Design review of a minibinder against large ribosomal subunit protein uL14c

The target, uL14c from Gnetum parvifolium: MIQSQTFLNIADNSGARKIMCIRVVGTTYQKYAYIGDIIIAIIKEVVPNTKMEKSEIVRAVVIRTSKEFQRDDGMRIRSDDNAAIIIDQKGNPKGTRVFGPVLQELRQWNFTKIISLAPEVL

The starting minibinder, 93 residues long: HIRRVIFYMSEKYFREFVEKLGGKIDLRQFVKGPVELRLFVNENGIGVIEVEMETDNVQDSFNVAGYLIDLMEEVLGIKFDDDELSDIKLELQ

The site centered on a hydrophobic patch formed by Ile22, Ile40, Ile42 and Ile57 in the target's strands. From the binder's second helix, Phe62 lay against target Ser4, Gln5, Met20 and Ile22, and Ile69 against target Ile40 and Ile57, while Asp70 and Glu73 formed salt bridges with target Arg23 and Arg59, respectively. The binder's fourth strand ran alongside target Ser55 and set Leu90 into the patch. All structures and effects described here came from computational prediction, and none was confirmed by experiment.

Round 1 gave the binder tyrosine in place of Ala65 and lysine in place of Leu90. The pair was predicted to weaken binding greatly, so the starting sequence remained the working design. Leu90 had rested on target Ile22, Ile42 and Ile57, and Ala65 had just reached target Ile22. The mutant could not be placed reliably. A charge among isoleucines or a bulky ring in a small space could each have been responsible.

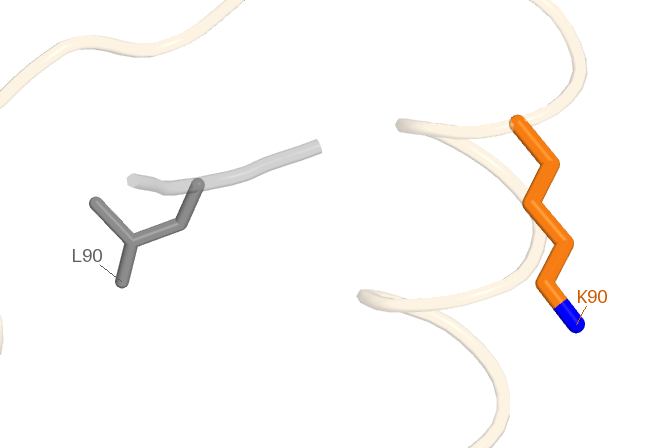
Lysine in place of Leu90, with the old binder overlaid on the new pose; old side chains are gray, new ones orange and target residues blue, though none is near enough to appear here. Only one of the repeated predictions is pictured each time, with dashes for its possible hydrogen bonds; the discussion ignores those that don't recur across predictions.

Round 2 tried serine in place of Lys79 and histidine in place of Ser86, and was predicted to be neutral. Ser79 kept the contact with target Gln89 and added a hydrogen bond. Where Ser86 had only grazed target Glu56, histidine hydrogen-bonded to it and to the backbone of target Lys51. Losses elsewhere, including binder Asp81's hydrogen bond to target Gln89, may have offset these gains. Neither mutation was kept.

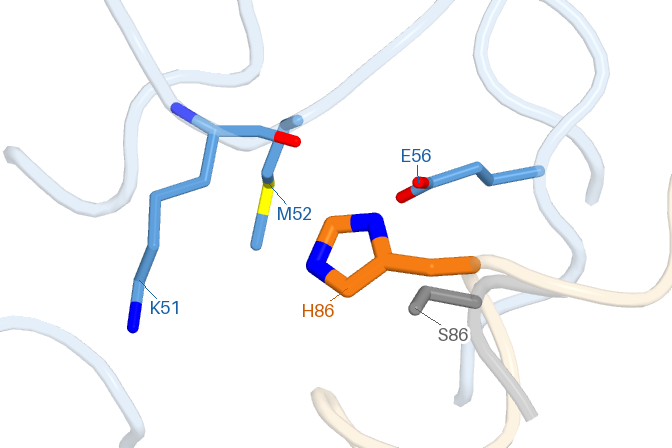
Histidine in place of Ser86, with target Lys51, Met52 and Glu56.

In round 3, asparagine in place of Val58, isoleucine in place of Phe62 and valine in place of Asp70 were computed to be strongly unfavorable and were dropped. No dependable pose emerged. The set replaced a contact with target Gln5, the ring covering target Met20 and Ile22, and the acid paired with target Arg23, so the damage could not be traced to one position.

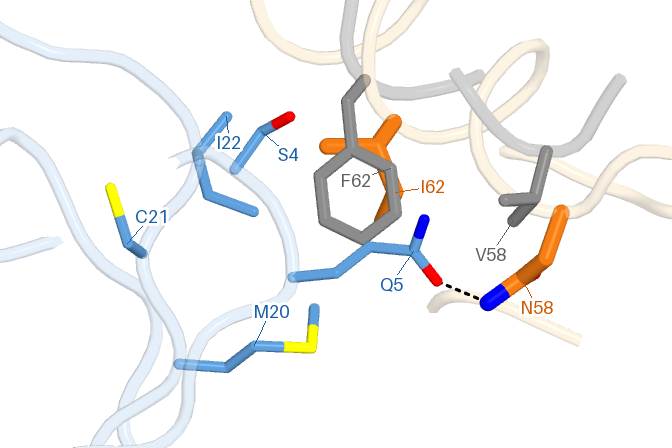
Isoleucine in place of Phe62 and asparagine in place of Val58, with target Ser4, Gln5, Met20 and Ile22.

Round 4 introduced glutamate in place of Leu21 and aspartate in place of Ile78. Together they were predicted to be beneficial, and this became the working design. Neither helical position had a lasting contact with the target before or after, and binder Lys79 lost its contact with target Gln89. The contacts did not explain the gain.

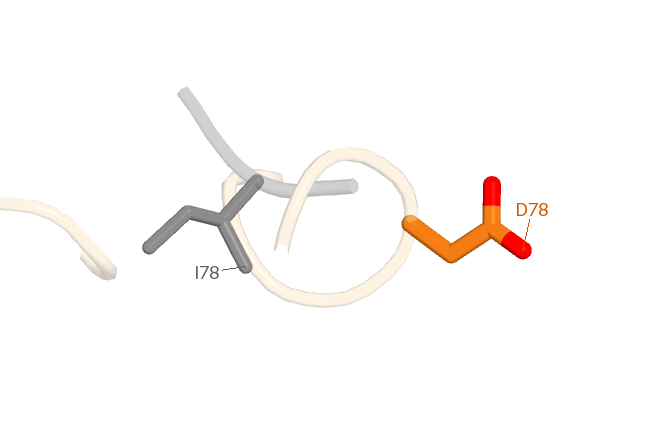
Aspartate in place of Ile78, with the old binder overlaid on the new pose and no target residue in range.

Round 5 put tyrosine in place of Asp81 and lysine in place of Ile88, with no appreciable change in predicted binding. Asp81, in a loop, had by then only brushed target Gln89, whereas tyrosine lay against target Ile57, Val58, Arg59 and Gln89. Lysine gave up most of Ile88's packing against target Ile57. A gain at one position may have balanced a loss at the other, and the working design stood.

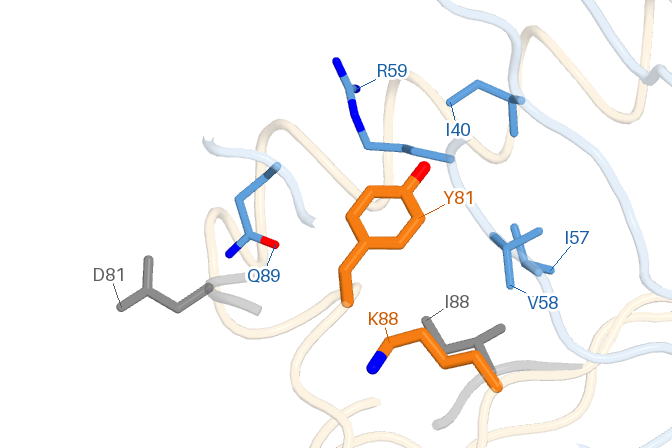
Tyrosine in place of Asp81 and lysine in place of Ile88, with the old binder overlaid on the new pose beside target Ile57, Val58, Arg59 and Gln89.

Asparagine in place of Leu85 and tyrosine in place of Lys89, in round 6, were computed to be neutral and were not kept. Position 85 made no stable contact in either form. On the fourth strand, tyrosine exchanged Lys89's salt bridge with target Glu53 for a hydrogen bond. Binder Glu84 gained a salt bridge with target Lys51, but binder Asp87 approached the like charge of target Glu56, so the effects may have canceled.

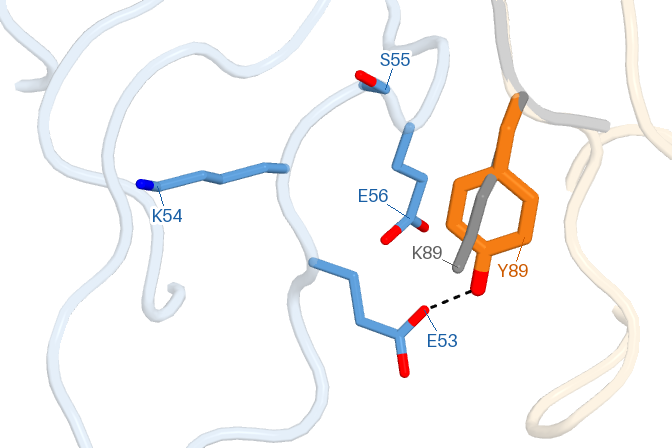
Tyrosine in place of Lys89, with target Glu53, Lys54, Ser55 and Glu56.

Round 7 combined serine in place of Ile88 with leucine in place of Glu91. This was predicted to weaken binding and was set aside. Leu91 settled against target Ser55, but Ser88 scarcely reached target Ile57, and binder Ile69 also lost its contact with that residue. Poorer coverage of the hydrophobic patch was a plausible cause.

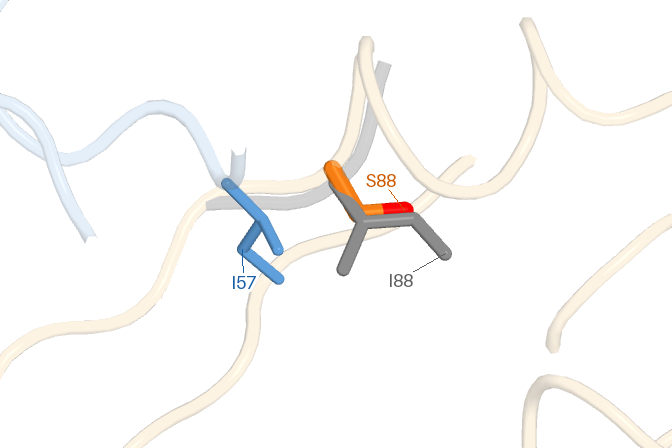
Serine in place of Ile88, with target Ile57.

Round 8 brought lysine in place of Gly22, glutamine in place of Ser61 and isoleucine in place of Leu76. The set was predicted to be neutral, leaving the working design unchanged. None of these positions engaged the target consistently before or after.

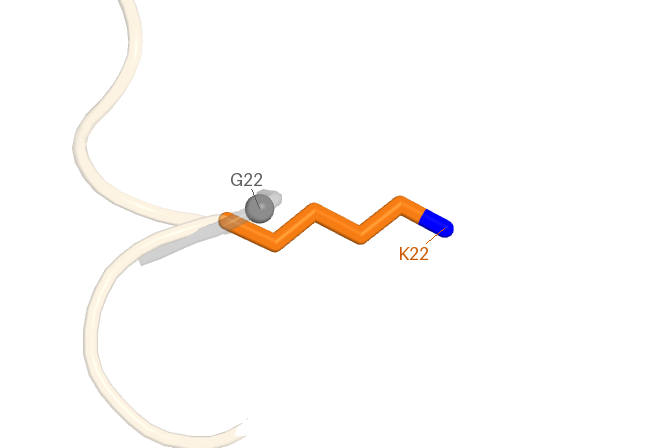
Lysine in place of Gly22, with no target residue near enough to draw.

For round 9, glutamine in place of Asp70 and tryptophan in place of Ile88 were computed to be unfavorable and were discarded. The uncharged glutamine lost the salt bridge with target Arg23, and tryptophan, despite its size, made only glancing contact with target Ile57. New hydrogen bonds from binder Gln59 and Asn63 to target Tyr29 apparently did not compensate.

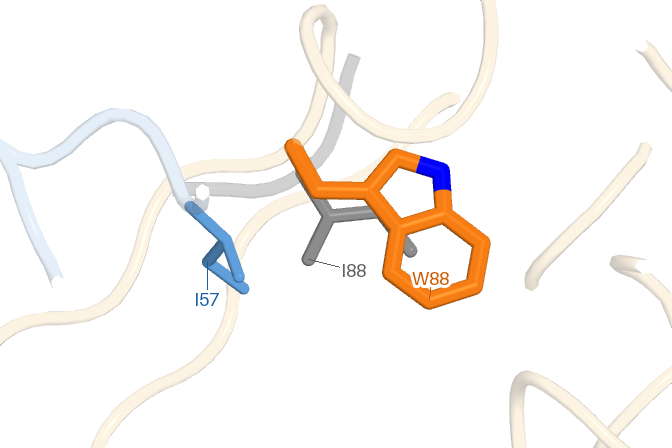
Tryptophan in place of Ile88, with target Ile57.

Round 10 used lysine in place of Gly22, glutamine in place of Ser61 and phenylalanine in place of Asp83. It was predicted to strengthen binding, and all three entered the working design. Positions 22 and 61 still made no stable contact, while loop position 83, previously unengaged, hydrogen-bonded through its backbone to target Gln89. Binder Glu84 gained a salt bridge with target Lys94, and binder Ser86 and Ile88 formed backbone hydrogen bonds with the backbone of target Ile57. Since the first two mutations had been part of a neutral set in round 8, Phe83 may have helped the loop settle into strand-like pairing, though it was never tested alone.

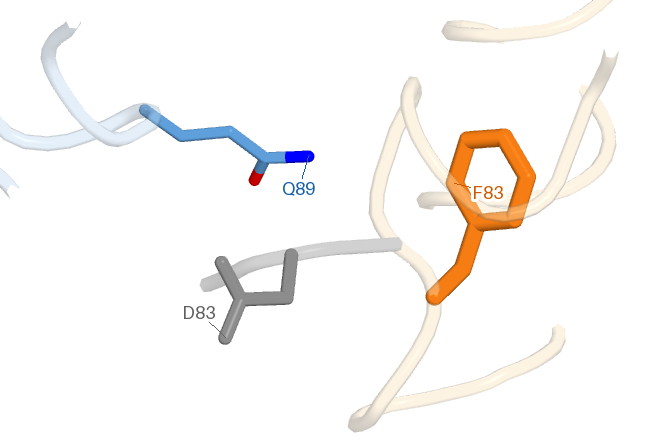
Phenylalanine in place of Asp83, with the old binder overlaid on the new pose beside target Gln89.

In round 11, arginine in place of Ile2 and threonine in place of Ser86 were computed to be slightly favorable, and both were carried forward. Position 2, on the first strand, had no lasting target contact either way. Thr86 kept the backbone hydrogen bond with target Ile57 but lost serine's packing against target Glu56. The contacts offered no clear reason for the small gain.

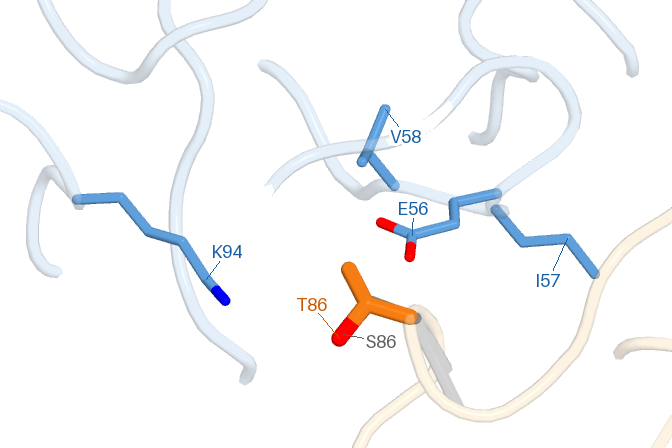
Threonine in place of Ser86, with target Glu56, Ile57, Val58 and Lys94.

Round 12 placed glutamine in place of Ile69 and valine in place of both Leu85 and Leu90. The combination was predicted to be severely deleterious and was rejected. All three original side chains had touched target Ile57, with Ile69 also reaching target Ile40, and Leu90 target Ile22 and Ile42. There was no trustworthy pose to inspect, but one polar and two shorter side chains would probably have covered this patch poorly.

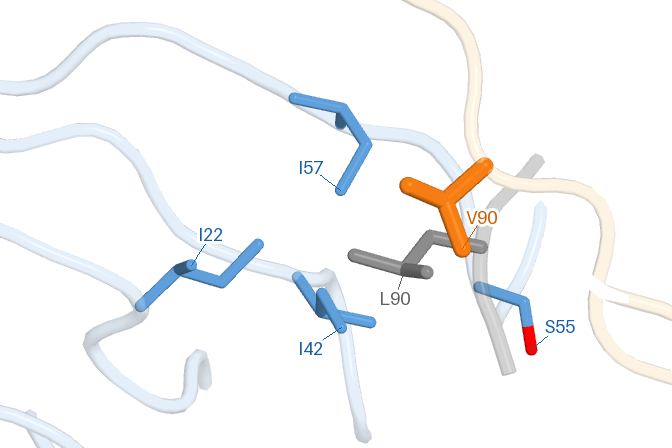
Valine in place of Leu90, with target Ile22, Ile42, Ser55 and Ile57.

Round 13 tested aspartate in place of Asn42 and serine in place of Thr86, which were predicted to be neutral and were not adopted. Binder position 42, on the second strand, stayed out of the interface. Serine recovered the contact with target Glu56 and preserved the backbone bond with target Ile57, suggesting that the extra contact counted for little.

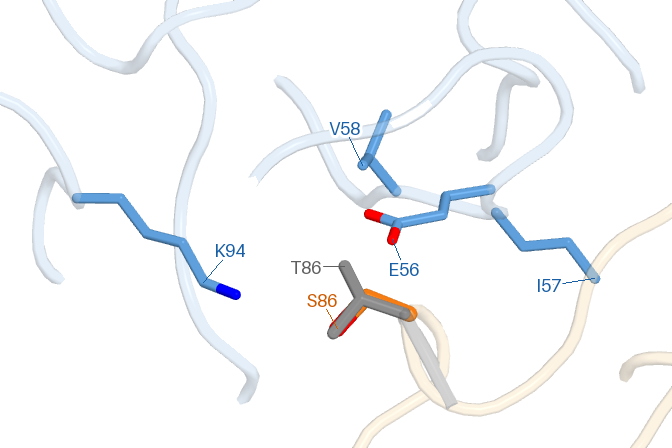
Serine in place of Thr86, with target Glu56, Ile57, Val58 and Lys94.

Threonine in place of Val58 accompanied serine in place of Thr86 in round 14. Predicted binding was essentially unchanged, and the working design stood. Thr58, on the second helix, hydrogen-bonded to target Gln5, which valine had only skimmed, and Ser86 kept the backbone pairing. The new bond may have gained little over hydrogen bonding to water.

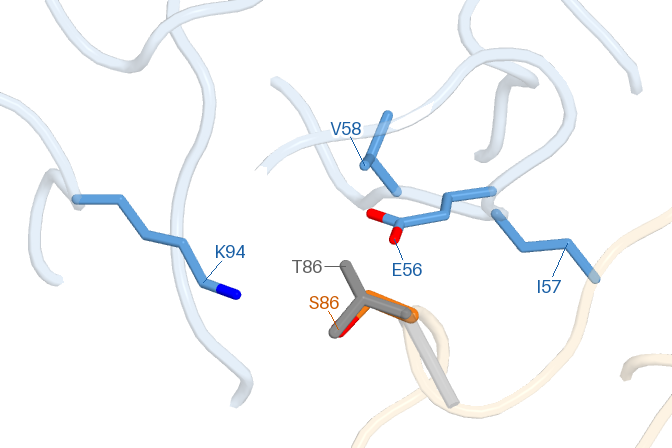
Serine in place of Thr86, beside target Glu56, Ile57, Val58 and Lys94.

Round 15, with serine in place of both Glu84 and Thr86, was computed to be neutral and was not kept. The backbone bond from position 86 to target Ile57 survived, but Ser84 lost the salt bridge with target Lys94. That charge pair, gained in round 10, therefore seemed dispensable.

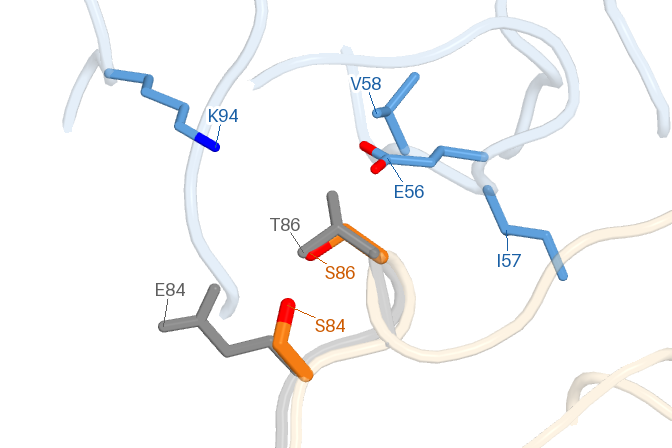
Serine in place of both Glu84 and Thr86, with target Glu56, Ile57, Val58 and Lys94.

Round 16 comprised aspartate in place of Gly23, isoleucine in place of Leu76 and serine in place of Thr86. These were predicted neither to strengthen nor to weaken binding, and none was retained. Binder positions 23 and 76 remained outside the interface. Ser86 met target Glu56 and binder Val58 met target Gln5, without evident benefit.

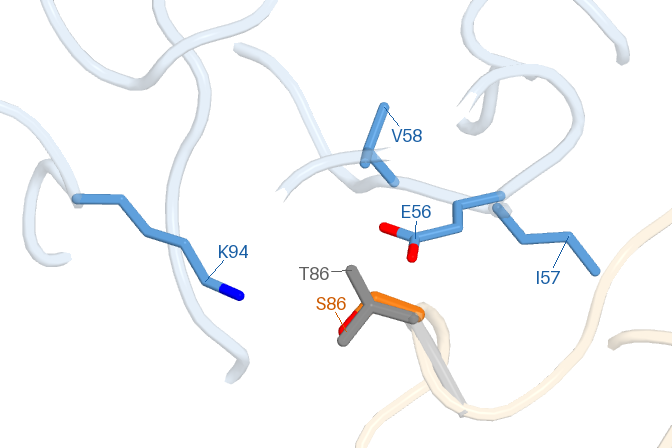
Serine in place of Thr86, shown with target Glu56, Ile57, Val58 and Lys94.

In round 17, lysine in place of Arg28, lysine in place of Gln29 and serine in place of Thr86 were predicted to be neutral, so the working design stayed. Neither lysine, in a binder loop, found a steady partner on the target. Ser86 kept its bond with target Ile57. The backbone bond from binder Phe83 to target Gln89, absent from the working design by then, reappeared to little apparent effect.

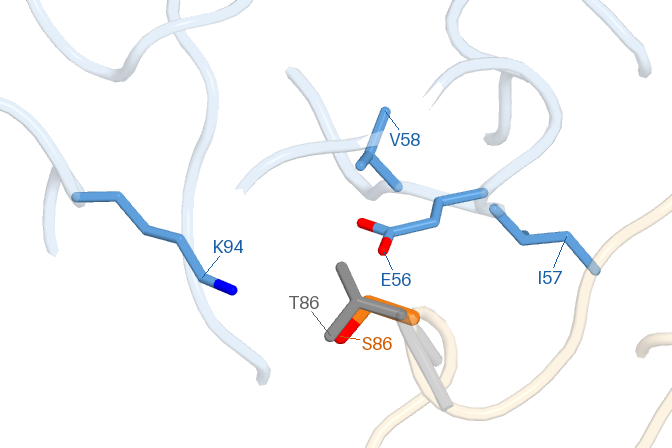
Serine in place of Thr86, near target Glu56, Ile57, Val58 and Lys94.

Round 18 put tyrosine in place of Phe62 and tryptophan in place of Glu73. The pair was predicted to be deleterious and was dropped. Tyr62 touched the same target residues as phenylalanine had, while Trp73 traded the salt bridge with target Arg59 for contact with target Gln89. The lost charge pair was the more visible explanation, although burying the tyrosine hydroxyl might also have carried a cost.

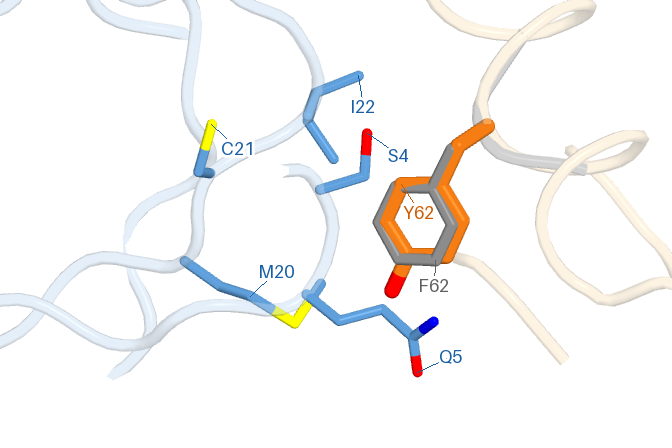
Tyrosine in place of Phe62, with target Ser4, Gln5, Met20 and Ile22.

Round 19 paired valine in place of Phe30 with tyrosine in place of Asp70. It was computed to be unfavorable and was not carried forward. Loop position 30 had no regular target contact in either form. Tyr70 lost the salt bridge with target Arg23 and found no replacement, which, as in round 9, suggested that an acid suited this position.

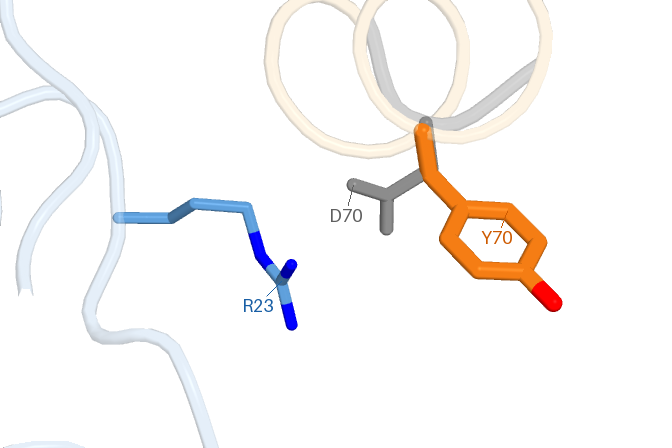
Tyrosine in place of Asp70, with target Arg23.

The best design overall was the working design from round 11, which was predicted to bind far more favorably than the start. It carried Glu21 and Asp78 from round 4, Lys22, Gln61 and Phe83 from round 10, and Arg2 and Thr86 from round 11.

Its sequence: HRRRVIFYMSEKYFREFVEKEKGKIDLRQFVKGPVELRLFVNENGIGVIEVEMETDNVQDQFNVAGYLIDLMEEVLGDKFDDFELTDIKLELQ

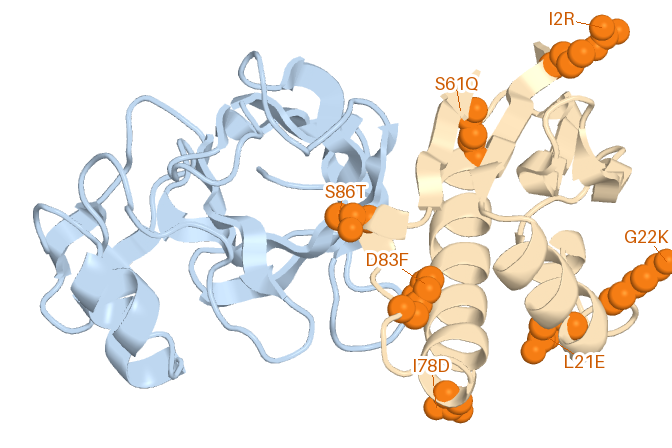
The whole final complex, with the target pale blue, the binder pale orange and side chains that differ from the start as orange spheres.

The predictions favored a binder that covered target Ile22, Ile40, Ile42 and Ile57 with well-fitting hydrophobic side chains. These were Phe62 and Ile69 on the second helix and Ile88 and Leu90 on the fourth strand, supported by Phe7 and Leu85. They also favored acids at binder positions 70 and 73, facing target Arg23 and Arg59, and backbone pairing from binder positions 86 and 88 to target Ile57 and from position 90 to target Ser55. Serine or threonine served at position 86, and the salt bridges made by binder Glu84 and Lys89 appeared replaceable.

Because mutations always came in groups, these assignments remained inferences. On that evidence, the predictions argued most strongly against polar or shorter side chains among binder positions 62, 69 and 90, and also against removing either acid at 70 or 73. Replacing Ile88 was tolerated only when Tyr81 also reached target Ile57. Extra side-chain hydrogen bonds at the rim brought no clear computed benefit, so the priorities were a covered isoleucine patch, a paired strand edge and an acid for each of the two target arginines.